# A two-helix minibinder against a 2'-5' RNA ligase

How can two helices cover a surface where greasy side chains lie among hydroxyls, charges and exposed backbone? Burying nonpolar atoms is favorable, but polar groups that lose their water need new partners. A patch of strands and loops on the 2'-5' RNA ligase of Knoellia locipacati poses this problem.

Target sequence: MKNHWAREEPWPPGRRLWALYVTCGSTPPLVAHATAFQESLSGMRGLDLVEPRWLHMTVLGVAFVDEVDQRGMTRLLDRASTLVAAVPPIDMVAAAPRARTDAVWMSVSTTPSIGPLREDLAETVRTCLGREPHALPLPRTGFQPHISIAYANADPPRAQEVDERLGAVDLPPTPFRASHLSLLRLRREDARWSWDGEERIPFGGSAMP

Starting binder, 71 residues: SQAEENERILKASLKELQKQARQAFEAYEFFKKESGGKDTPDVLGARDSYEQFSDGAKEVDAELKKIAAAR

This is the structural model for those sequences.
Amino acid sequence: MKNHWAREEPWPPGRRLWALYVTCGSTPPLVAHATAFQESLSGMRGLDLVEPRWLHMTVLGVAFVDEVDQRGMTRLLDRASTLVAAVPPIDMVAAAPRARTDAVWMSVSTTPSIGPLREDLAETVRTCLGREPHALPLPRTGFQPHISIAYANADPPRAQEVDERLGAVDLPPTPFRASHLSLLRLRREDARWSWDGEERIPFGGSAMP
Amino acid sequence: SQAEENERILKASLKELQKQARQAFEAYEFFKKESGGKDTPDVLGARDSYEQFSDGAKEVDAELKKIAAAR
Repeated sequence: MKNHWAREEPWPPGRRLWALYVTCGSTPPLVAHATAFQESLSGMRGLDLVEPRWLHMTVLGVAFVDEVDQRGMTRLLDRASTLVAAVPPIDMVAAAPRARTDAVWMSVSTTPSIGPLREDLAETVRTCLGREPHALPLPRTGFQPHISIAYANADPPRAQEVDERLGAVDLPPTPFRASHLSLLRLRREDARWSWDGEERIPFGGSAMP
Repeated sequence: SQAEENERILKASLKELQKQARQAFEAYEFFKKESGGKDTPDVLGARDSYEQFSDGAKEVDAELKKIAAAR
């Protein structure tokens, strides 16, 4: 595998990115599926395992926090909330994870497809912020819904060794439901994707408690 | 029941994966024709997408068959 953290320049310390994600850390069937496979990787060198609270599906990068003002972000959040409220909760199926170029991730199918929503959100970024959405690292195939369970670091394992360990876990594709999208203040530090702010944007028919 | 809900989600996933595989194959054919039959990055990307969606559909279908047989 290749070092995930060398794929782009390090962000300056404390820099944050606005990003639109599905956060998965409070979704029990997905967490159980992900952690069962992560246990098969226990003790393997060269992988940074994703803690349950940081499990996520990337939808769209927005902009560095320091590149946009609060008025633009308030407009973006308001319009994104209207778009997302028109979409029902999204049914998802997570496949068994595989070793990829720089990460171990589960392919995710979505019903309805999340592609049209992503395109509408990208247009919302253009109209509210006057810029293209920030490009986050994508699979070689382009945008593809997926949830990473580990990232390869500077001493990466061989993909075959990772896949052999993953293959010892016999779990079927696992259904789960996303009730919200999230606008995150995304953090890229300490060999970790994490966030220090989350604004949940409920899908239609999803009530916040 | 949760089992009935999961089966419904898997059935919908199968249909979506089959649709995505079909679309990826159409994209592959378009890029292959555009390149004069060469394996450009677009051709290889579309082929990889087709294989992934097709394999994903097979896995979901296999799980649905196991569920049906257990009844």

All structures and mutational effects here come from a model's predictions, not from measurement. Mutations are always in the binder, and each design is compared with its parent, the best design so far.

## The strand face and the Gln144 loop

Q: What does Ser13→Ala/Glu16→Gln/Gln52→Phe/Gly56→Phe do to the starting binder?

A: It is predicted to bind better and becomes the parent. On helix 2, Gly56 made no steady contact, whereas Phe56 covers target Val93, Ala95 and Ser107 through Ser109. Phe52 trades glutamine's hydrogen bonds to target Ser107 and Gln144 for packing against them, Trp105 and Pro145. On helix 1, Ala13 gives up serine's hydrogen bond to target Ser109, and position 16 stays peripheral. Burial of the rings plausibly explains the gain, though no mutation is isolated.

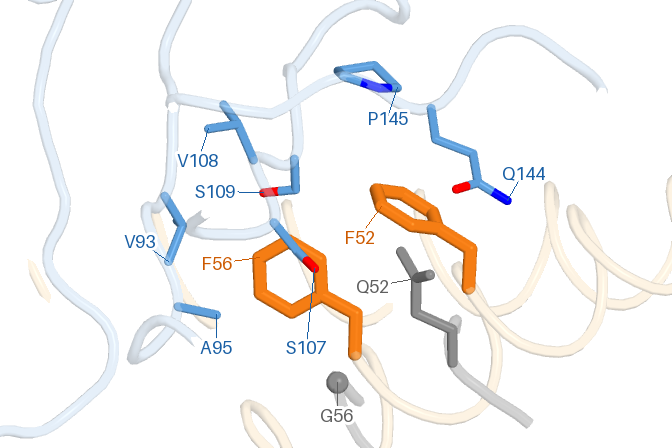
Gln52→Phe/Gly56→Phe near target Val93, Ser107 and Pro145, with old side chains gray, new ones orange and target residues blue. Dashes in these pictures mark polar contacts in a single prediction; a bond that most other predictions lack is treated as absent in the text.

Q: What follows from adding a hydroxyl with Phe52→Tyr?

A: Predicted binding is essentially unchanged, and the parent stays. Tyrosine keeps the ring's contacts and adds hydrogen bonds to the backbone of target Val108 and Pro145. These may only repay the cost of taking the hydroxyl out of water.

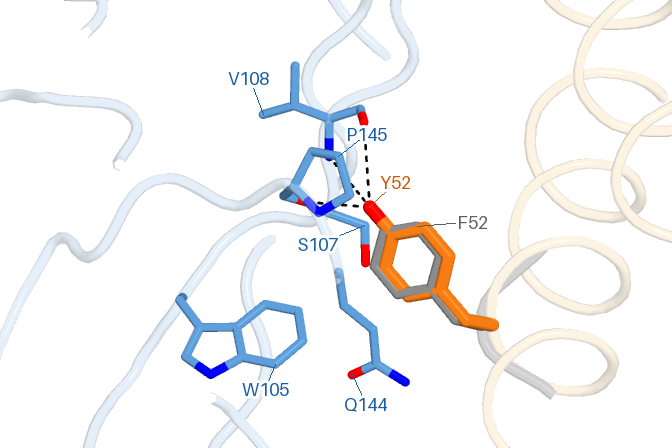
Phe52→Tyr beside target Trp105, Val108 and Pro145.

Q: How does Ser49→Asp fare?

A: It is expected to help and is carried forward. On helix 2, serine only grazed target Gln144, while aspartate hydrogen-bonds to it. A slightly longer side chain with good acceptor atoms appears to suit this polar loop.

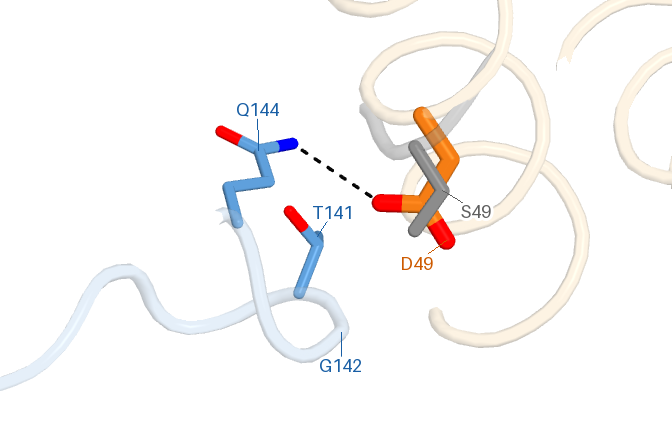
Ser49→Asp beside target Thr141, Gly142 and Gln144.

## The margins of the site

Q: What is the effect of Gln16→Ile?

A: The model sees no real difference, so Gln16 remains. Glutamine brushed the target around Thr110 to Ser113, and isoleucine rests against Thr111 and Pro112. This edge may be too exposed for extra nonpolar contact to matter.

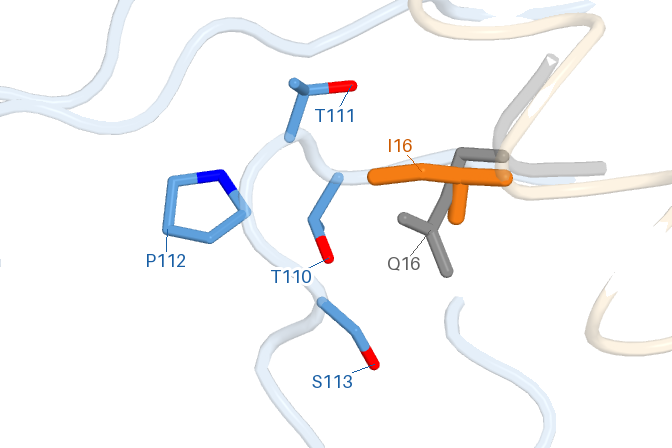
Gln16→Ile near target Thr111 and Pro112.

Q: What about Asp42→Glu/Gly45→Ala/Asp49→Asn/Glu63→Tyr, all on helix 2?

A: This design is about as likely to bind, by the model, and is not kept. Asn49 preserves the hydrogen bond to target Gln144, suggesting that the charge is dispensable. Ala45 settles against target Thr141, Tyr63 meets Pro172 and Pro173 as glutamate did, and position 42 stays clear. Elsewhere, binder Leu10 gains target Pro173 while binder Glu5 loses its salt bridge to Arg177, so small effects may cancel.

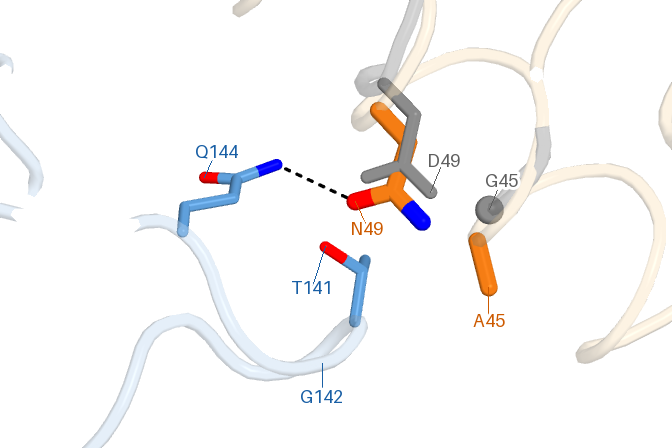
Asp49→Asn/Gly45→Ala near target Thr141 and Gln144.

Q: How does the binder respond to Ile9→Met/Phe52→Met/Asp55→Asn/Val60→Met?

A: It is predicted to bind far worse, and the parent stands. Met52 retains target Gln144 but loses the ring's contacts with Trp105, Ser107 and Pro145. Met9 adds target Phe176 to isoleucine's partners, Met60 reaches Val93 and Pro173, and position 55 still only skims Arg98. Lost packing at 52 and the cost of ordering flexible methionines are possible causes that this design cannot separate.

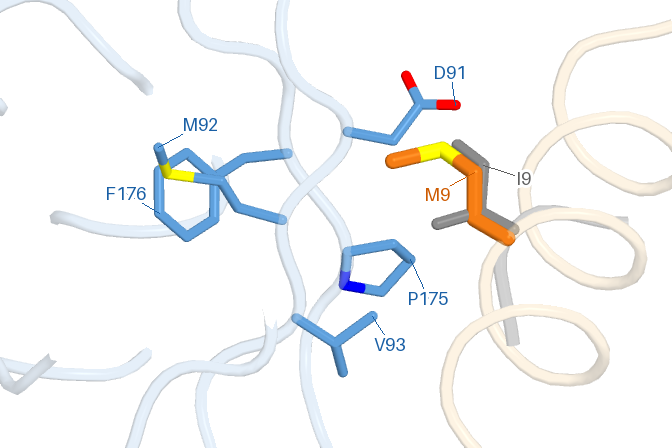
Ile9→Met near target Asp91, Pro175 and Phe176.

Q: What does Glu63→Thr change?

A: The effect is expected to be neutral, so Glu63 stays. Shorter threonine keeps target Pro173 but lets go of Pro172, suggesting that this contact late in helix 2 contributes little.

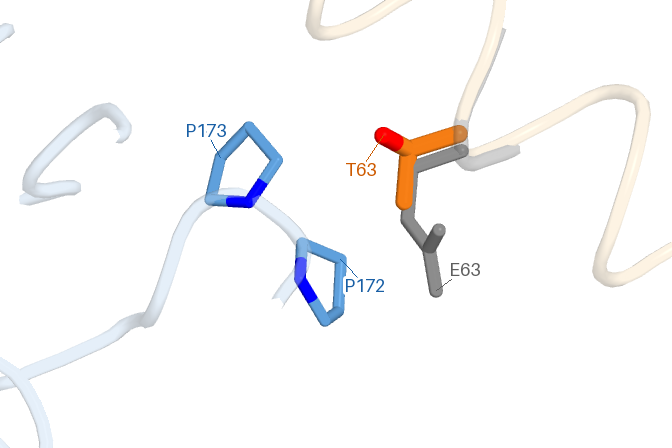
Glu63→Thr beside target Pro172 and Pro173.

Q: Where does Gly45→Ala/Arg47→Tyr/Phe52→Asn/Ala69→Arg leave the design?

A: Predicted binding stays about level, and the parent is retained. Asn52 replaces ring packing with hydrogen bonds to target Arg100, Ser107 and Gln144, and binder Asp49 gains one to Thr141. Ala45 only grazes Thr141, while positions 47 and 69 make no steady contact. Polar bonds can apparently stand in for the ring at 52, at least in this combination.

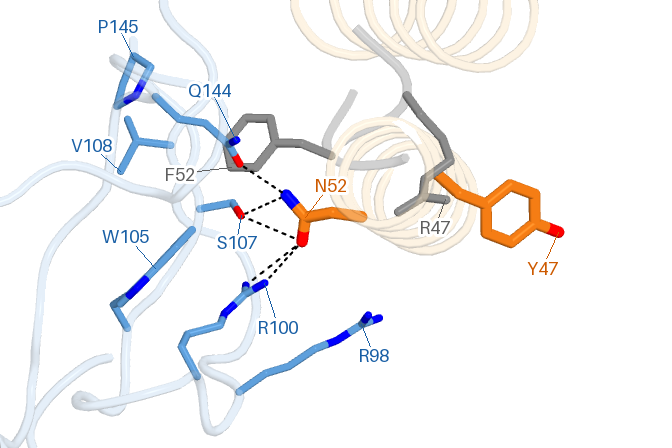
Phe52→Asn/Arg47→Tyr with target Arg100, Ser107 and Gln144.

## Helix 1 and the flanking contacts

Q: What happens with Ala13→Tyr?

A: It is expected to hurt badly and is dropped. Alanine lay just within reach of target Val93, Ser109 and Thr111. With tyrosine, the model cannot place the binder reliably, probably because the ring is too large for the gap between helix and strands.

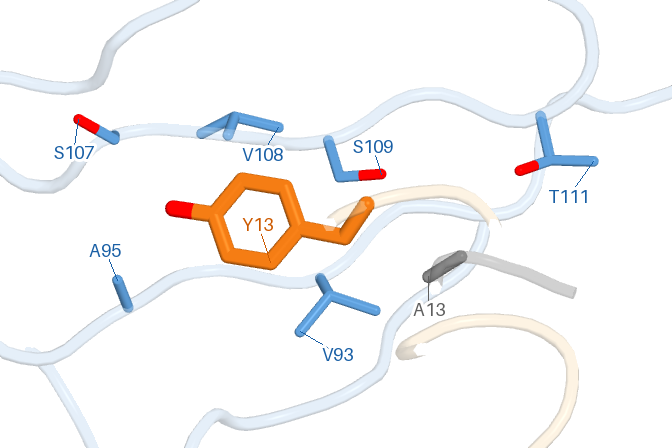
Ala13→Tyr near target Val93, Ser109 and Thr111.

Q: What comes of Asn6→Ile/Arg8→Lys/Glu59→Val/Glu63→Met?

A: The design is much less likely to bind, by the model, and is discarded. Lys8 loses arginine's salt bridge to target Asp91. Val59 exchanges a salt bridge to target Arg98 for contact with Pro173, and Met63 keeps only Pro172. The binder shifts: Ile6 hardly reaches target Pro175, binder Ile9 and Leu10 leave it, and Phe52 leaves Gln144. A few new contacts apparently fail to compensate, but no single mutation can be blamed.

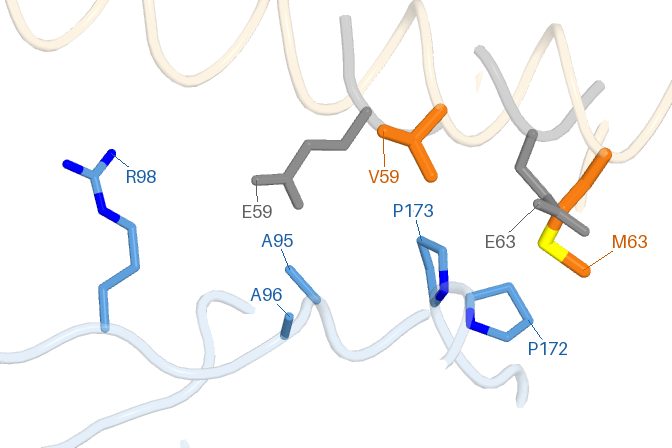
Glu59→Val/Glu63→Met near target Arg98, Pro172 and Pro173.

Q: How does Ala12→Ile/Ala13→Asn/Asp48→Ser turn out?

A: The model predicts better binding, making this the new parent. Where alanine made only light contact, Asn13 fits against target Val93 and Ser109. It hydrogen-bonds to Ser109, Thr111 and the backbone of Asp91 and Thr110. Ile12 extends alanine's slight touch into packing against target Asp91 and Thr111. On helix 2, Asp48 leaned on target Thr141, whereas Ser48 bonds to Gln144 through side chain and backbone. An amide both donates and accepts hydrogen bonds, so Asn13 looks well matched, but the three mutations share the credit.

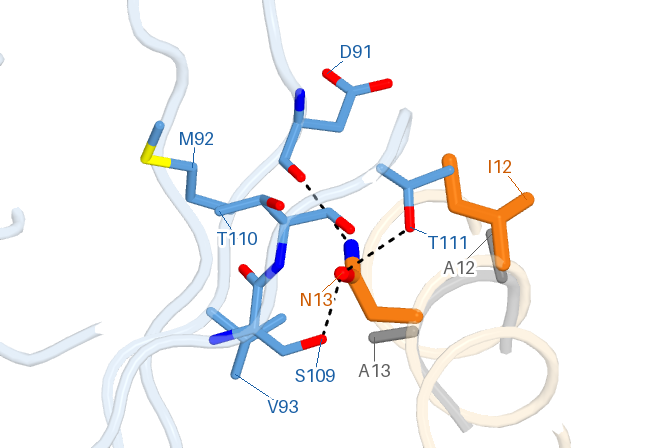
Ala13→Asn/Ala12→Ile near target Asp91, Ser109, Thr110 and Thr111.

Q: What is the result of Asn13→Leu/Gln16→Glu/Leu44→Ala/Phe53→His?

A: Predicted binding falls sharply, so the parent is kept. Leucine, close to asparagine in size, still touches target Val93 and Ser109 but cannot make its hydrogen bonds. Glu16 and His53 lose faint contacts, and position 44 has none either way. Binder Glu5 and Arg8 lose their salt bridges, although Glu59 gains target Ala95 and Ala96. Unpartnered polar groups around position 13 are a plausible cause, though not an isolated one.

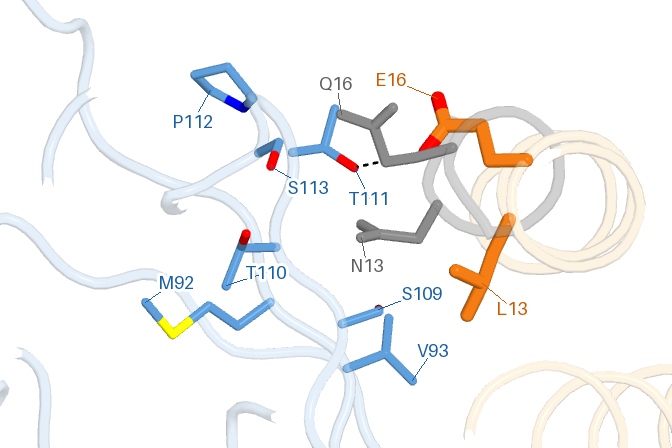
Asn13→Leu/Gln16→Glu near target Val93, Ser109 and Thr111.

## Helix 2 and the surface around Val93

Q: What does the model make of Ile9→Tyr/Gln16→Trp/Gly45→His/Phe56→Tyr?

A: The set is expected to hurt greatly and is not adopted. In the parent, Ile9 lies against target Asp91 and Pro175, Phe56 covers the strands, and positions 16 and 45 are marginal. Every replacement is larger, so crowding is possible, but the model finds no dependable arrangement from which to read new contacts.

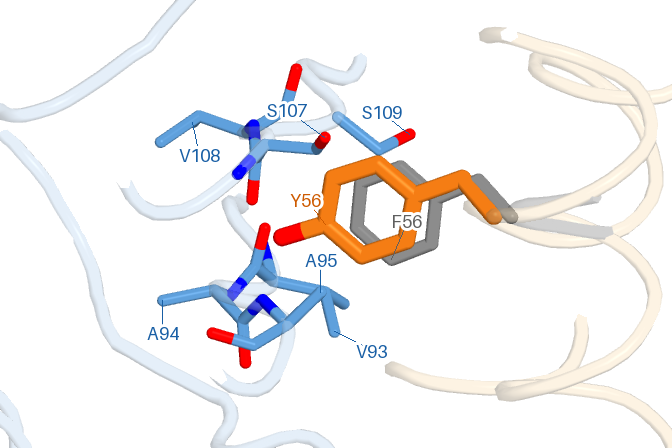
Phe56→Tyr laid onto the parent's pose, near target Val93, Ala95 and Ser109.

Q: And Phe56→His alone?

A: Binding is predicted to be far worse, and Phe56 stays. The binder's position becomes uncertain, leaving no contacts to compare. Histidine is smaller and more polar, so it probably covers target Val93 and Ala95 poorly and costs more to bury.

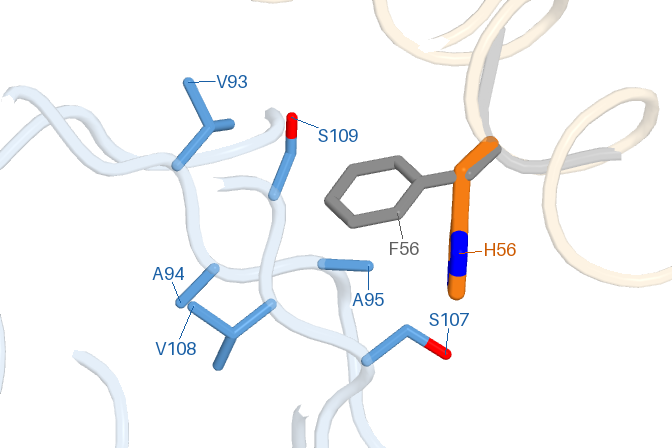
Phe56→His laid onto the parent's pose, near target Val93, Ala95 and Val108.

Q: What does Leu17→Ile/Pro41→Gly/Glu59→Pro do?

A: The prediction hardly moves, and the parent remains. Ile17 meets target Ser109 as leucine did, and Gly41 loses slight contact with Arg140 and Thr141. Pro59 gives up the salt bridge to target Arg98 and touches Pro173, suggesting that the bridge is not essential. Proline usually strains a helix, and the contacts do not explain its tolerance here.

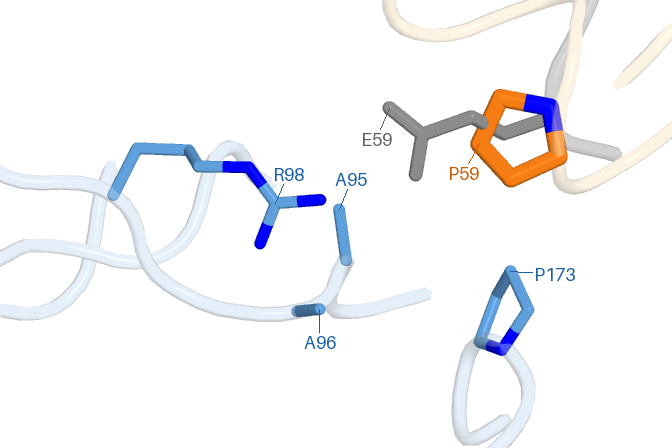
Glu59→Pro near target Arg98 and Pro173.

## What this target wants

The best design carries Ala12→Ile/Ser13→Asn/Glu16→Gln/Asp48→Ser/Ser49→Asp/Gln52→Phe/Gly56→Phe. It is predicted to bind far better than the start, with a confidently modelled interface.

Final sequence: SQAEENERILKINLKQLQKQARQAFEAYEFFKKESGGKDTPDVLGARSDYEFFSDFAKEVDAELKKIAAAR

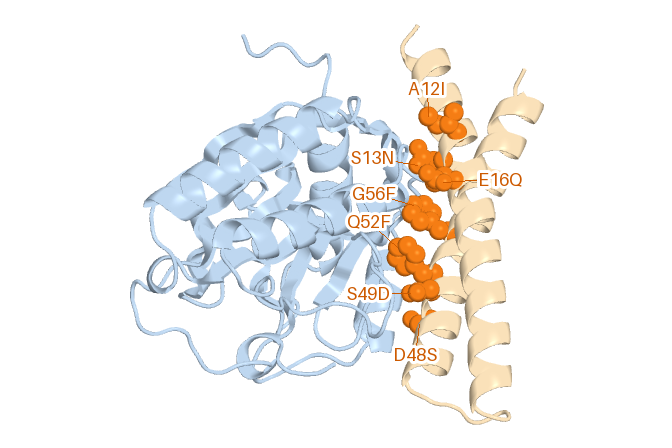
The final complex, with the target pale blue, the binder pale orange and side chains that differ from the start as orange spheres.

The predictions favor a nonpolar ring, phenylalanine, at binder position 56 over target Val93 and Ala95. At 13 they favor a compact hydrogen-bonding side chain, asparagine, beside target Ser109 and Thr111, with Ile12 alongside. The target's Gln144 loop suits short polar partners: Asp or perhaps Asn at 49, and Ser at 48, tested only in combination. Position 52 accepts Phe or Tyr, and apparently a well-bonded Asn.

The best design also retains Ile9 and Leu10 against target Pro175, and the salt bridges from binder Glu5 and Arg8 to target Arg177 and Asp91. Positions 16 and 63 show some tolerance, and extra contact at 16 brings no predicted gain.

The clearest things to avoid are tyrosine at 13 and histidine at 56. Leucine at 13, methionine at 52, tyrosine at 56 and replacements for Ile9 are also suspect, though each appears only alongside other mutations.